The target is protein FAM72 from a fungus of uncertain classification (Fungi incertae sedis), possibly just one domain of it. Its binding site spans several strands, the loops around them and short helical stretches, including the N-terminal one.

Target sequence: MHHHFRSKTVCKLNCAHCDNSVCARGMKAMLLADTRIELYSTDVPPFSVQLVGEDYMTQNCQCKIRDVACLTCGNVLGYHITQPCQQCMEACNNGHLWMFHTEAVTSEERLDPEGMFVWWFL

Starting design, a helical minibinder of 87 residues: MSKKKIIKALYLMFKKQAPMLPDKIHKKLGKFLYKLASEEYDMSEIKTEEDLDDFIEDQIEYMKDNFVNPDPGGYGEAGALYRALNN

Folding the sequences together gives this model.
Amino acid sequence: MHHHFRSKTVCKLNCAHCDNSVCARGMKAMLLADTRIELYSTDVPPFSVQLVGEDYMTQNCQCKIRDVACLTCGNVLGYHITQPCQQCMEACNNGHLWMFHTEAVTSEERLDPEGMFVWWFL
Amino acid sequence: MSKKKIIKALYLMFKKQAPMLPDKIHKKLGKFLYKLASEEYDMSEIKTEEDLDDFIEDQIEYMKDNFVNPDPGGYGEAGALYRALNN
């Protein structure tokens, strides 16, 4: 069997409530625990956001996470993994530590200078 | 190779690659990923154990690109509940 070439759209993300720009490199992903739930995740720190509330532990593992809110309007946009557990560090996933709920942000697909989509390749 | 055997291989892959999740989820993920792969590939081309091993390696790379963990549970569901209440 040959390896199949995979591509992934990279998006700029804005707060859905106040349009504040929060992320330059959002990438769609699915939760392992429930593939019906899609999120934007990112490999770079977002901007114009703040961590709110206390750390909490996840349902299926020992990761600590905090809610992420828009710095401008204060609405919760997603969550940040403040302390990944060893099992999740070893698990097969994209390794991103910042997640945004799809309903909490708007996205703009990034284009190269020729008007084509910017793709993330493996 | 049979659909059943390929799904079992995917189940075992998820069990190994995401051990923190309940086994019920490993089974669901195996069926899900088979369905998704069958929409992109001709599954009848998986004929040998070497073909199966190569397919499983491809699916591990797919996981690295397309899945996140952890699930925030109740607090992440607070965000989902907020959407439901405000839609």

Nothing here was measured, and all structures and outcomes are computational predictions. Each round mutated the baseline, meaning the best design so far. Residues belong to the binder unless labelled as the target's.

Round 1, Q59M+I60K+D65N, was predicted to strengthen binding. All three sit in helix 3. Q59 had only grazed target R6, whereas methionine lay against target F5, a natural partner for a flexible nonpolar chain. N65 exchanged faint contacts with target R6, K8 and N94 for packing against target L122, and position 60 stayed marginal. E40 and Y41 also reached target F5, so better burial of that ring may explain the gain. The three mutations became part of the baseline.

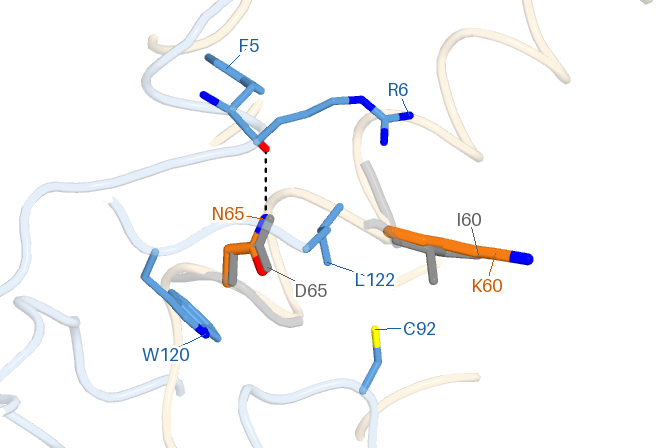
D65N and I60K near target R6, C92 and L122, with old side chains in gray, new ones in orange and target residues in blue. In every panel, a dashed line is a polar contact in that particular model; a bond that most other predictions lack is treated as absent in the text.

In round 2, E40G+K60N+F67Y was computed to be strongly unfavorable. E40 in helix 2 had touched target F5 and made a backbone hydrogen bond with target H2. Glycine did neither, and it also tends to destabilize helices. Y67 kept the loop's contacts with target M30, L32 and T35, and N60 remained peripheral. E40G was the most visible suspect, though it was not tested alone.

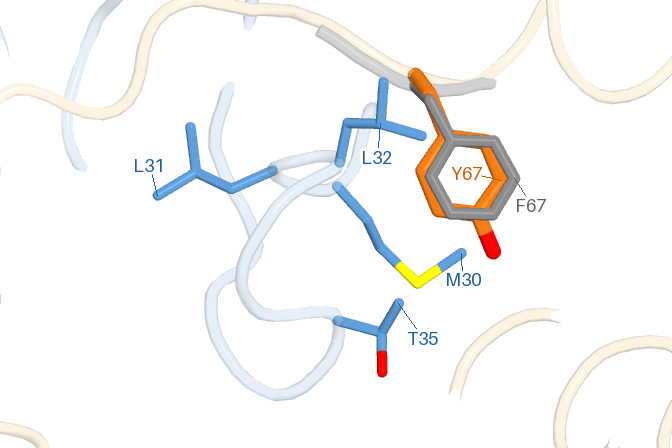
F67Y beside target M30, L31, L32 and T35.

Round 3 brought K16E+L21M+G73N+Y75S and a large predicted improvement in binding. In the loop after helix 1, M21 retained the leucine's contacts with target L32 and N60 and added target A33, plausibly through its longer reach. S75 gave up the tyrosine's contact with target Y56, while positions 16 and 73 stayed clear of the target. Elsewhere, L36 met target F5, M63 moved from target C92 to A91, and K64 gained a main-chain hydrogen bond with target N93. The credit could not be divided, and all four mutations were carried forward.

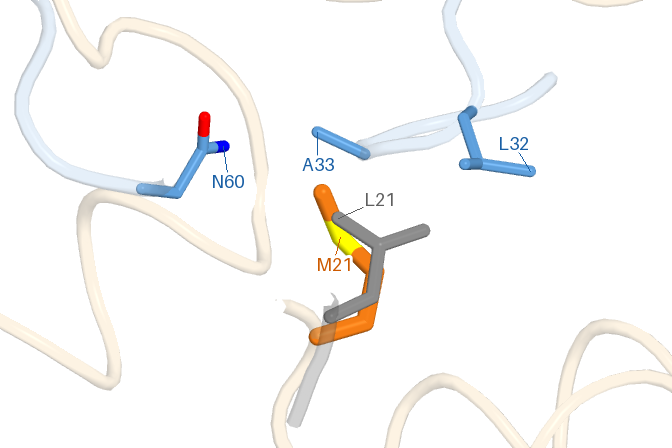
L21M with target L32, A33 and N60.

The round 4 variant, F32Y+P70H+N73L, was expected to be a much weaker binder. P70, in the loop after helix 3, had nestled among target T58, C61, C63 and I81. Histidine traded target C61 for C88, and may have suited this largely nonpolar pocket less well than the compact proline. Y32 kept its partners and L73 merely brushed target Q59, but the new contacts that M21, L36 and M63 had made in round 3 disappeared.

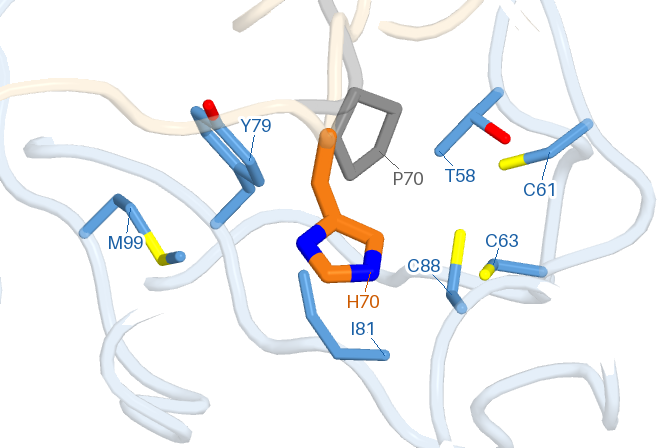
P70H among target T58, C61, C63, Y79, I81 and C88.

Round 5, L33F+E40Q+Y82F, was predicted to impair binding severely. E40 had hydrogen bonded to target H2 and H4, while glutamine kept only the contact with target F5. A carboxylate may simply be the better partner for this histidine-rich segment. F33 lost the leucine's light touch on target F5, and F82 in helix 4 shifted from target Q59 to N60.

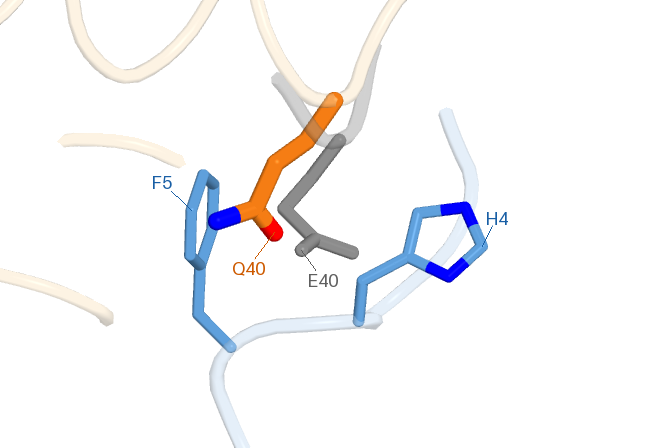
E40Q next to target H4 and F5.

A large predicted weakening of binding followed from F14E+K64L+N69L+N73D in round 6. K64 had made main-chain hydrogen bonds with target N93 and N94, and N69 a backbone hydrogen bond with target N93. Both leucines touched target C92 and lacked those bonds, suggesting that extra nonpolar contact was a poor exchange for a well-aligned backbone. E14 lost a faint contact with target L32, and D73 only skimmed target Q59.

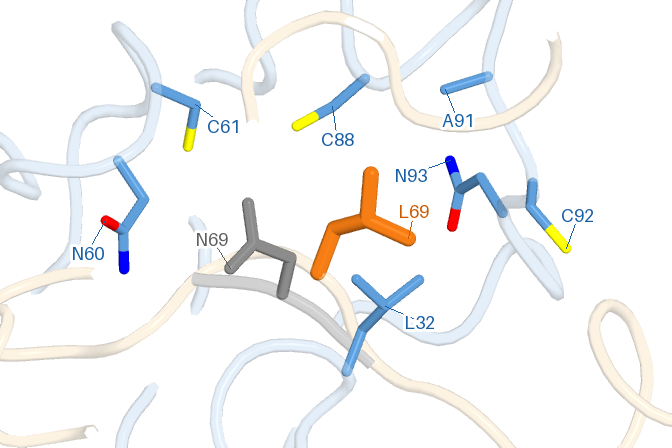
N69L near target L32, C88, C92 and N93.

For round 7, A18P+D58N+N66A, the computed effect was very unfavorable. The binder could not be placed reliably, leaving no new contacts to read. In the baseline, A18 and D58 were marginal, and N66 paired its backbone with target M30. Alanine could in principle do the same, so the contacts did not explain the loss.

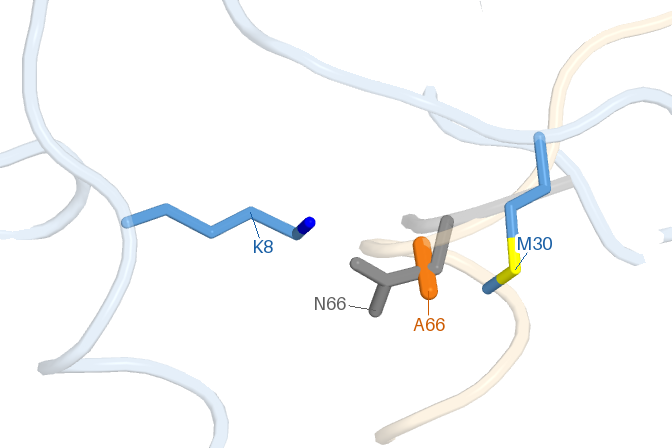
N66A with target K8 and M30.

Round 8 combined P19F+L36M+E61A+M63L, which was predicted to weaken binding greatly. No dependable binding mode emerged. P19 had rested on target Q87, L36 on target F5, and M63 between target L32 and A91, with E61 at the fringe. The replacements at those three packing positions were all nonpolar, so shape may have mattered as much as hydrophobicity.

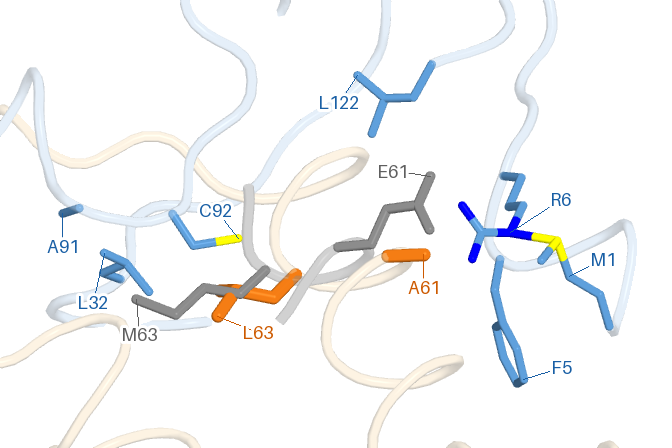
M63L and E61A near target R6, L32, A91 and C92.

M21A+M59I+G76S, in round 9, gave what was expected to be a far weaker binder, with an uncertain position on the target. Alanine is too short to span target L32, A33 and N60 as M21 had, and the branched isoleucine may not reach target F5 as M59 did. Serine also added bulk where the loop's G76 ran close to target A33, D34 and I37.

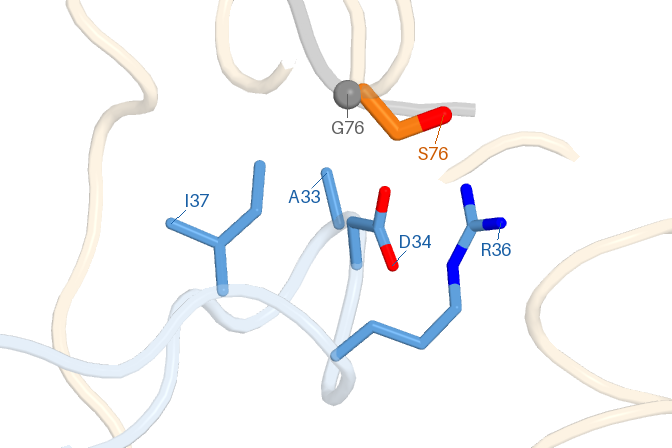
G76S beside target A33, D34, R36 and I37.

In round 10, D58G+E61L+V68N+E77K was computed to be highly unfavorable, and the complex could not be modelled with confidence. V68 had bonded its backbone to target M30 and L32 while contacting target L31, L39 and M99, a greasy setting that probably suits asparagine poorly. D58 and E61 had been peripheral. E77K removed a negative charge that had sat near target D34, but any benefit was hidden in this combination.

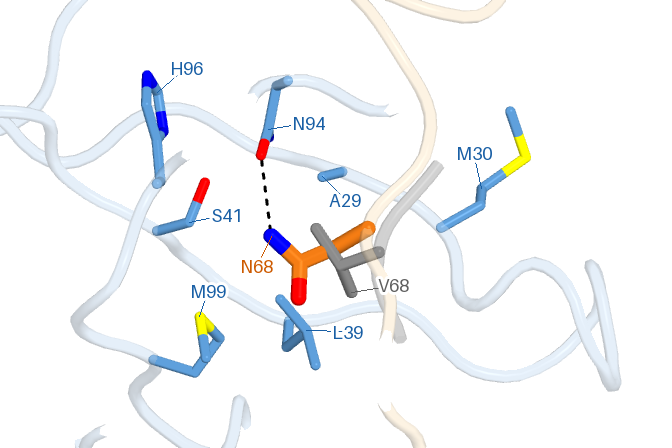
V68N among target A29, M30, L39, S41 and M99.

Round 11, L29F+E40D+Y41W+N73H, was predicted to impair binding badly. It too lacked a trustworthy placement. Aspartate kept the charge of E40 but might be too short for its hydrogen bonds with target H2 and H4. Larger rings could also have crowded the places where L29 met target L32 and Y41 met target H2 and F5.

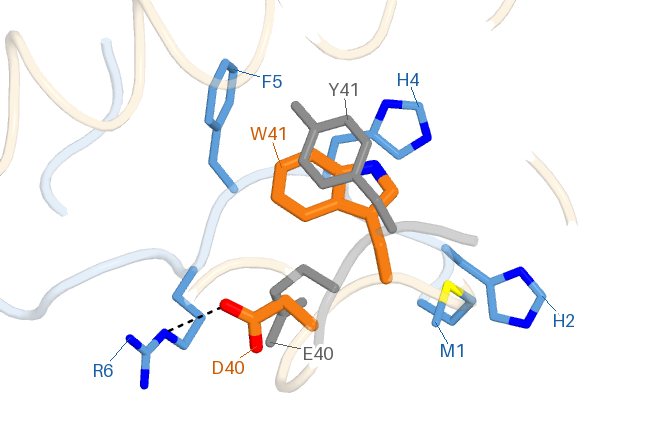
E40D and Y41W by target H2, H4 and F5.

With V68A+N73H+A78Q+Y82F in round 12, binding was predicted to weaken sharply. A68 preserved the main-chain bonds with target M30 and L32 but no longer reached target L31, L39 or N93, which suggests that the valine side chain mattered as well as its backbone. Q78 in helix 4 lost the alanine's close contact and hydrogen bond with target A33, and F82 left target Q59. A new hydrogen bond from H73 to target Y56 did not compensate.

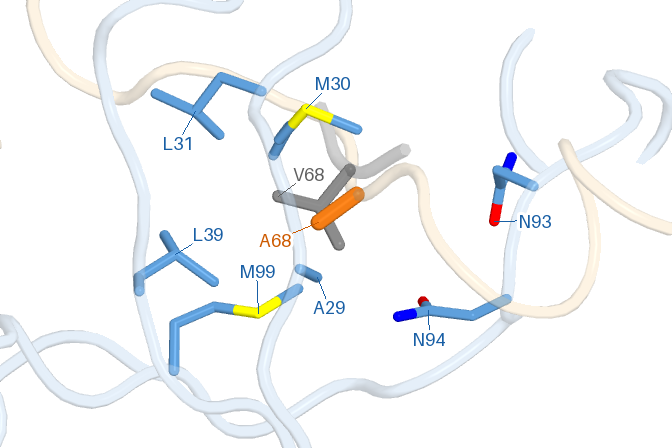
V68A with target M30, L31, L39, N93 and M99.

The L36N+F67Y+P72R design of round 13 was expected to be a much weaker binder, and its docking was unresolved. Polar side chains replaced L36 against target F5 and P72 against target Y56, I65 and Y79, both surfaces that likely prefer nonpolar partners. F67Y had now appeared in two unfavorable sets, though it had kept its contacts in round 2 and was never isolated.

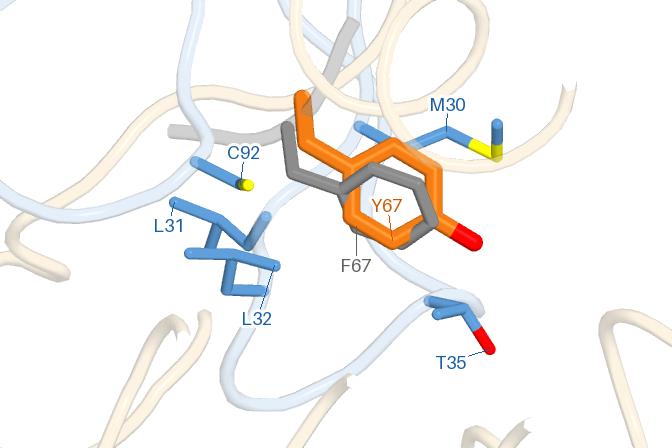
F67Y near target M30, L32, T35 and C92.

Round 14 introduced D71P+P72H+A78L, computed to be markedly unfavorable. No convincing complex was obtained. D71 had lain against target L31, and a proline there would constrain the loop just as P72H removed the neighboring proline from its aromatic surroundings. Leucine, like glutamine earlier, may have been too large for the close approach of position 78 to target A33.

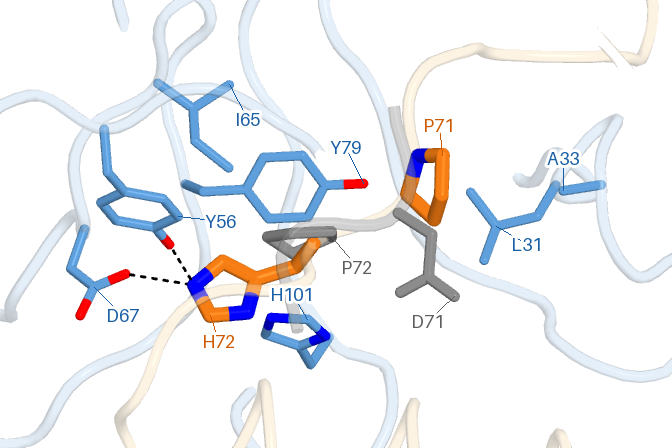
P72H and D71P near target L31, Y56, I65 and Y79.

In round 15, N66Q+G74A+R83D was predicted to impair binding substantially, and the binder's placement was again doubtful. N66 had engaged target M30 through its backbone, G74 had grazed target Q59, and R83 had no lasting contact. These contacts explained little, although the loop might have needed the flexibility of glycine.

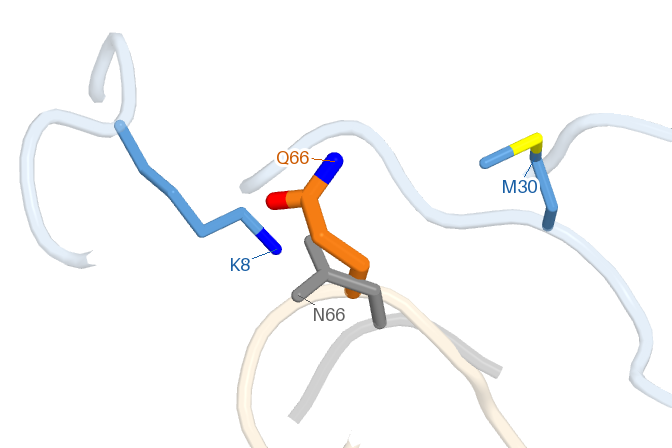
N66Q beside target K8 and M30.

Round 16, Y62V+N69Q+P70T, was predicted to weaken binding. The binder shifted on the target. V62 still touched target F5, but Q69 lost the backbone hydrogen bond with target N93 while remaining in contact with it. T70 kept its bond with target Y79 yet no longer met target T58 or C61, again suggesting that proline fitted this pocket better.

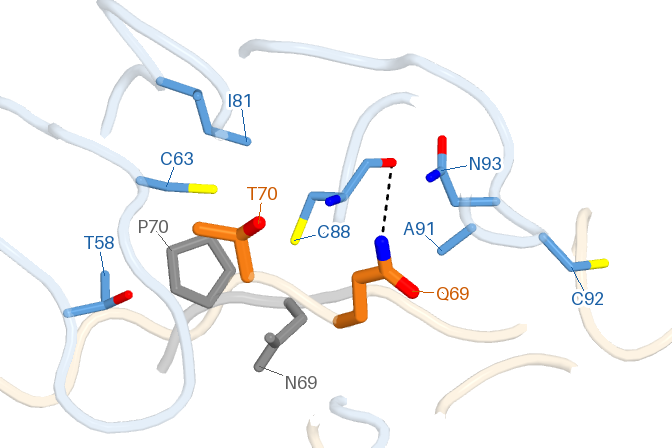
P70T and N69Q among target T58, C63, I81, C88 and N93.

M20F+N66E+N69R in round 17 was computed to be strongly unfavorable. E66 formed a salt bridge with target K8 and kept its backbone bond with target M30. However, R69 lost the hydrogen bond with target N93, as leucine and glutamine had, and F20 lost the methionine's contact with target C61. Those losses may have outweighed an attractive charge pair.

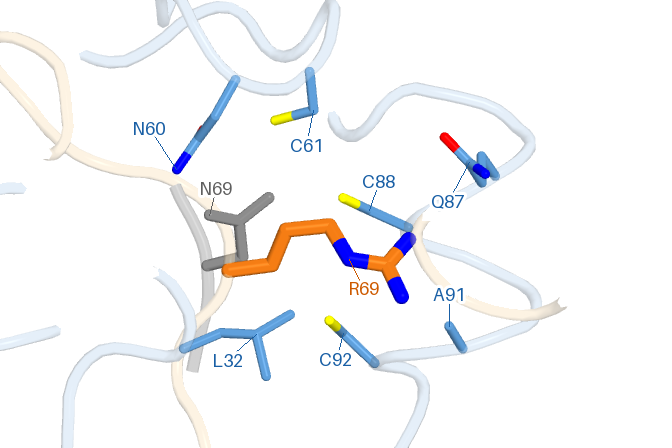
N69R near target L32, C61, C88 and C92.

The best design overall was the round 3 baseline, carrying Q59M+I60K+D65N and K16E+L21M+G73N+Y75S. It had a confidently modelled interface and was expected to be a far stronger binder than the starting design.

Final sequence: MSKKKIIKALYLMFKEQAPMMPDKIHKKLGKFLYKLASEEYDMSEIKTEEDLDDFIEDMKEYMKNNFVNPDPNGSGEAGALYRALNN

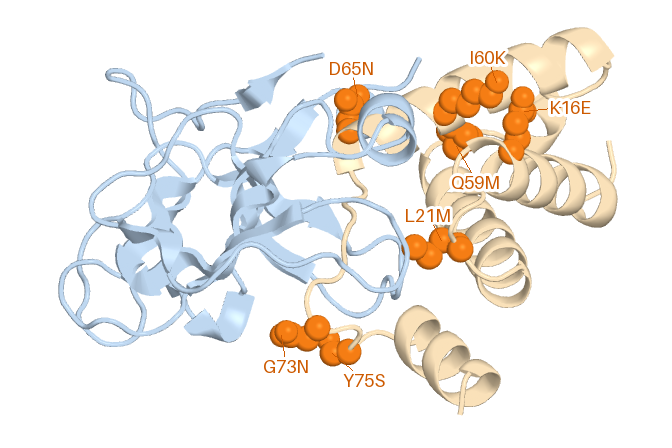
The final complex, with the target in pale blue, the binder in pale orange and side chains that differ from the start as orange spheres.

The predictions favored a binder whose segment from K64 to P72 lay closely along the target, with backbone hydrogen bonds to target M30, L32, Y79, N93 and N94. Within it, they favored an aromatic F67 over target M30, L32 and T35, a branched nonpolar V68 against target L31, L39 and M99, a short polar N69, and compact prolines at 70 and 72. Around it, the preferred design had flexible methionines at 20, 21 and 63 and a small alanine at 78. A second patch surrounded target F5 with L36, Y41, M59 and Y62, while a glutamate at 40 reached target H2 and H4.

The predictions disfavored sets that put polar groups into the nonpolar contacts, shortened V68, enlarged A78, or replaced E40, N69 or the loop prolines. A new salt bridge or hydrogen bond did not rescue designs that lost existing contacts. Since every round changed several residues, these preferences for individual positions remain inferences.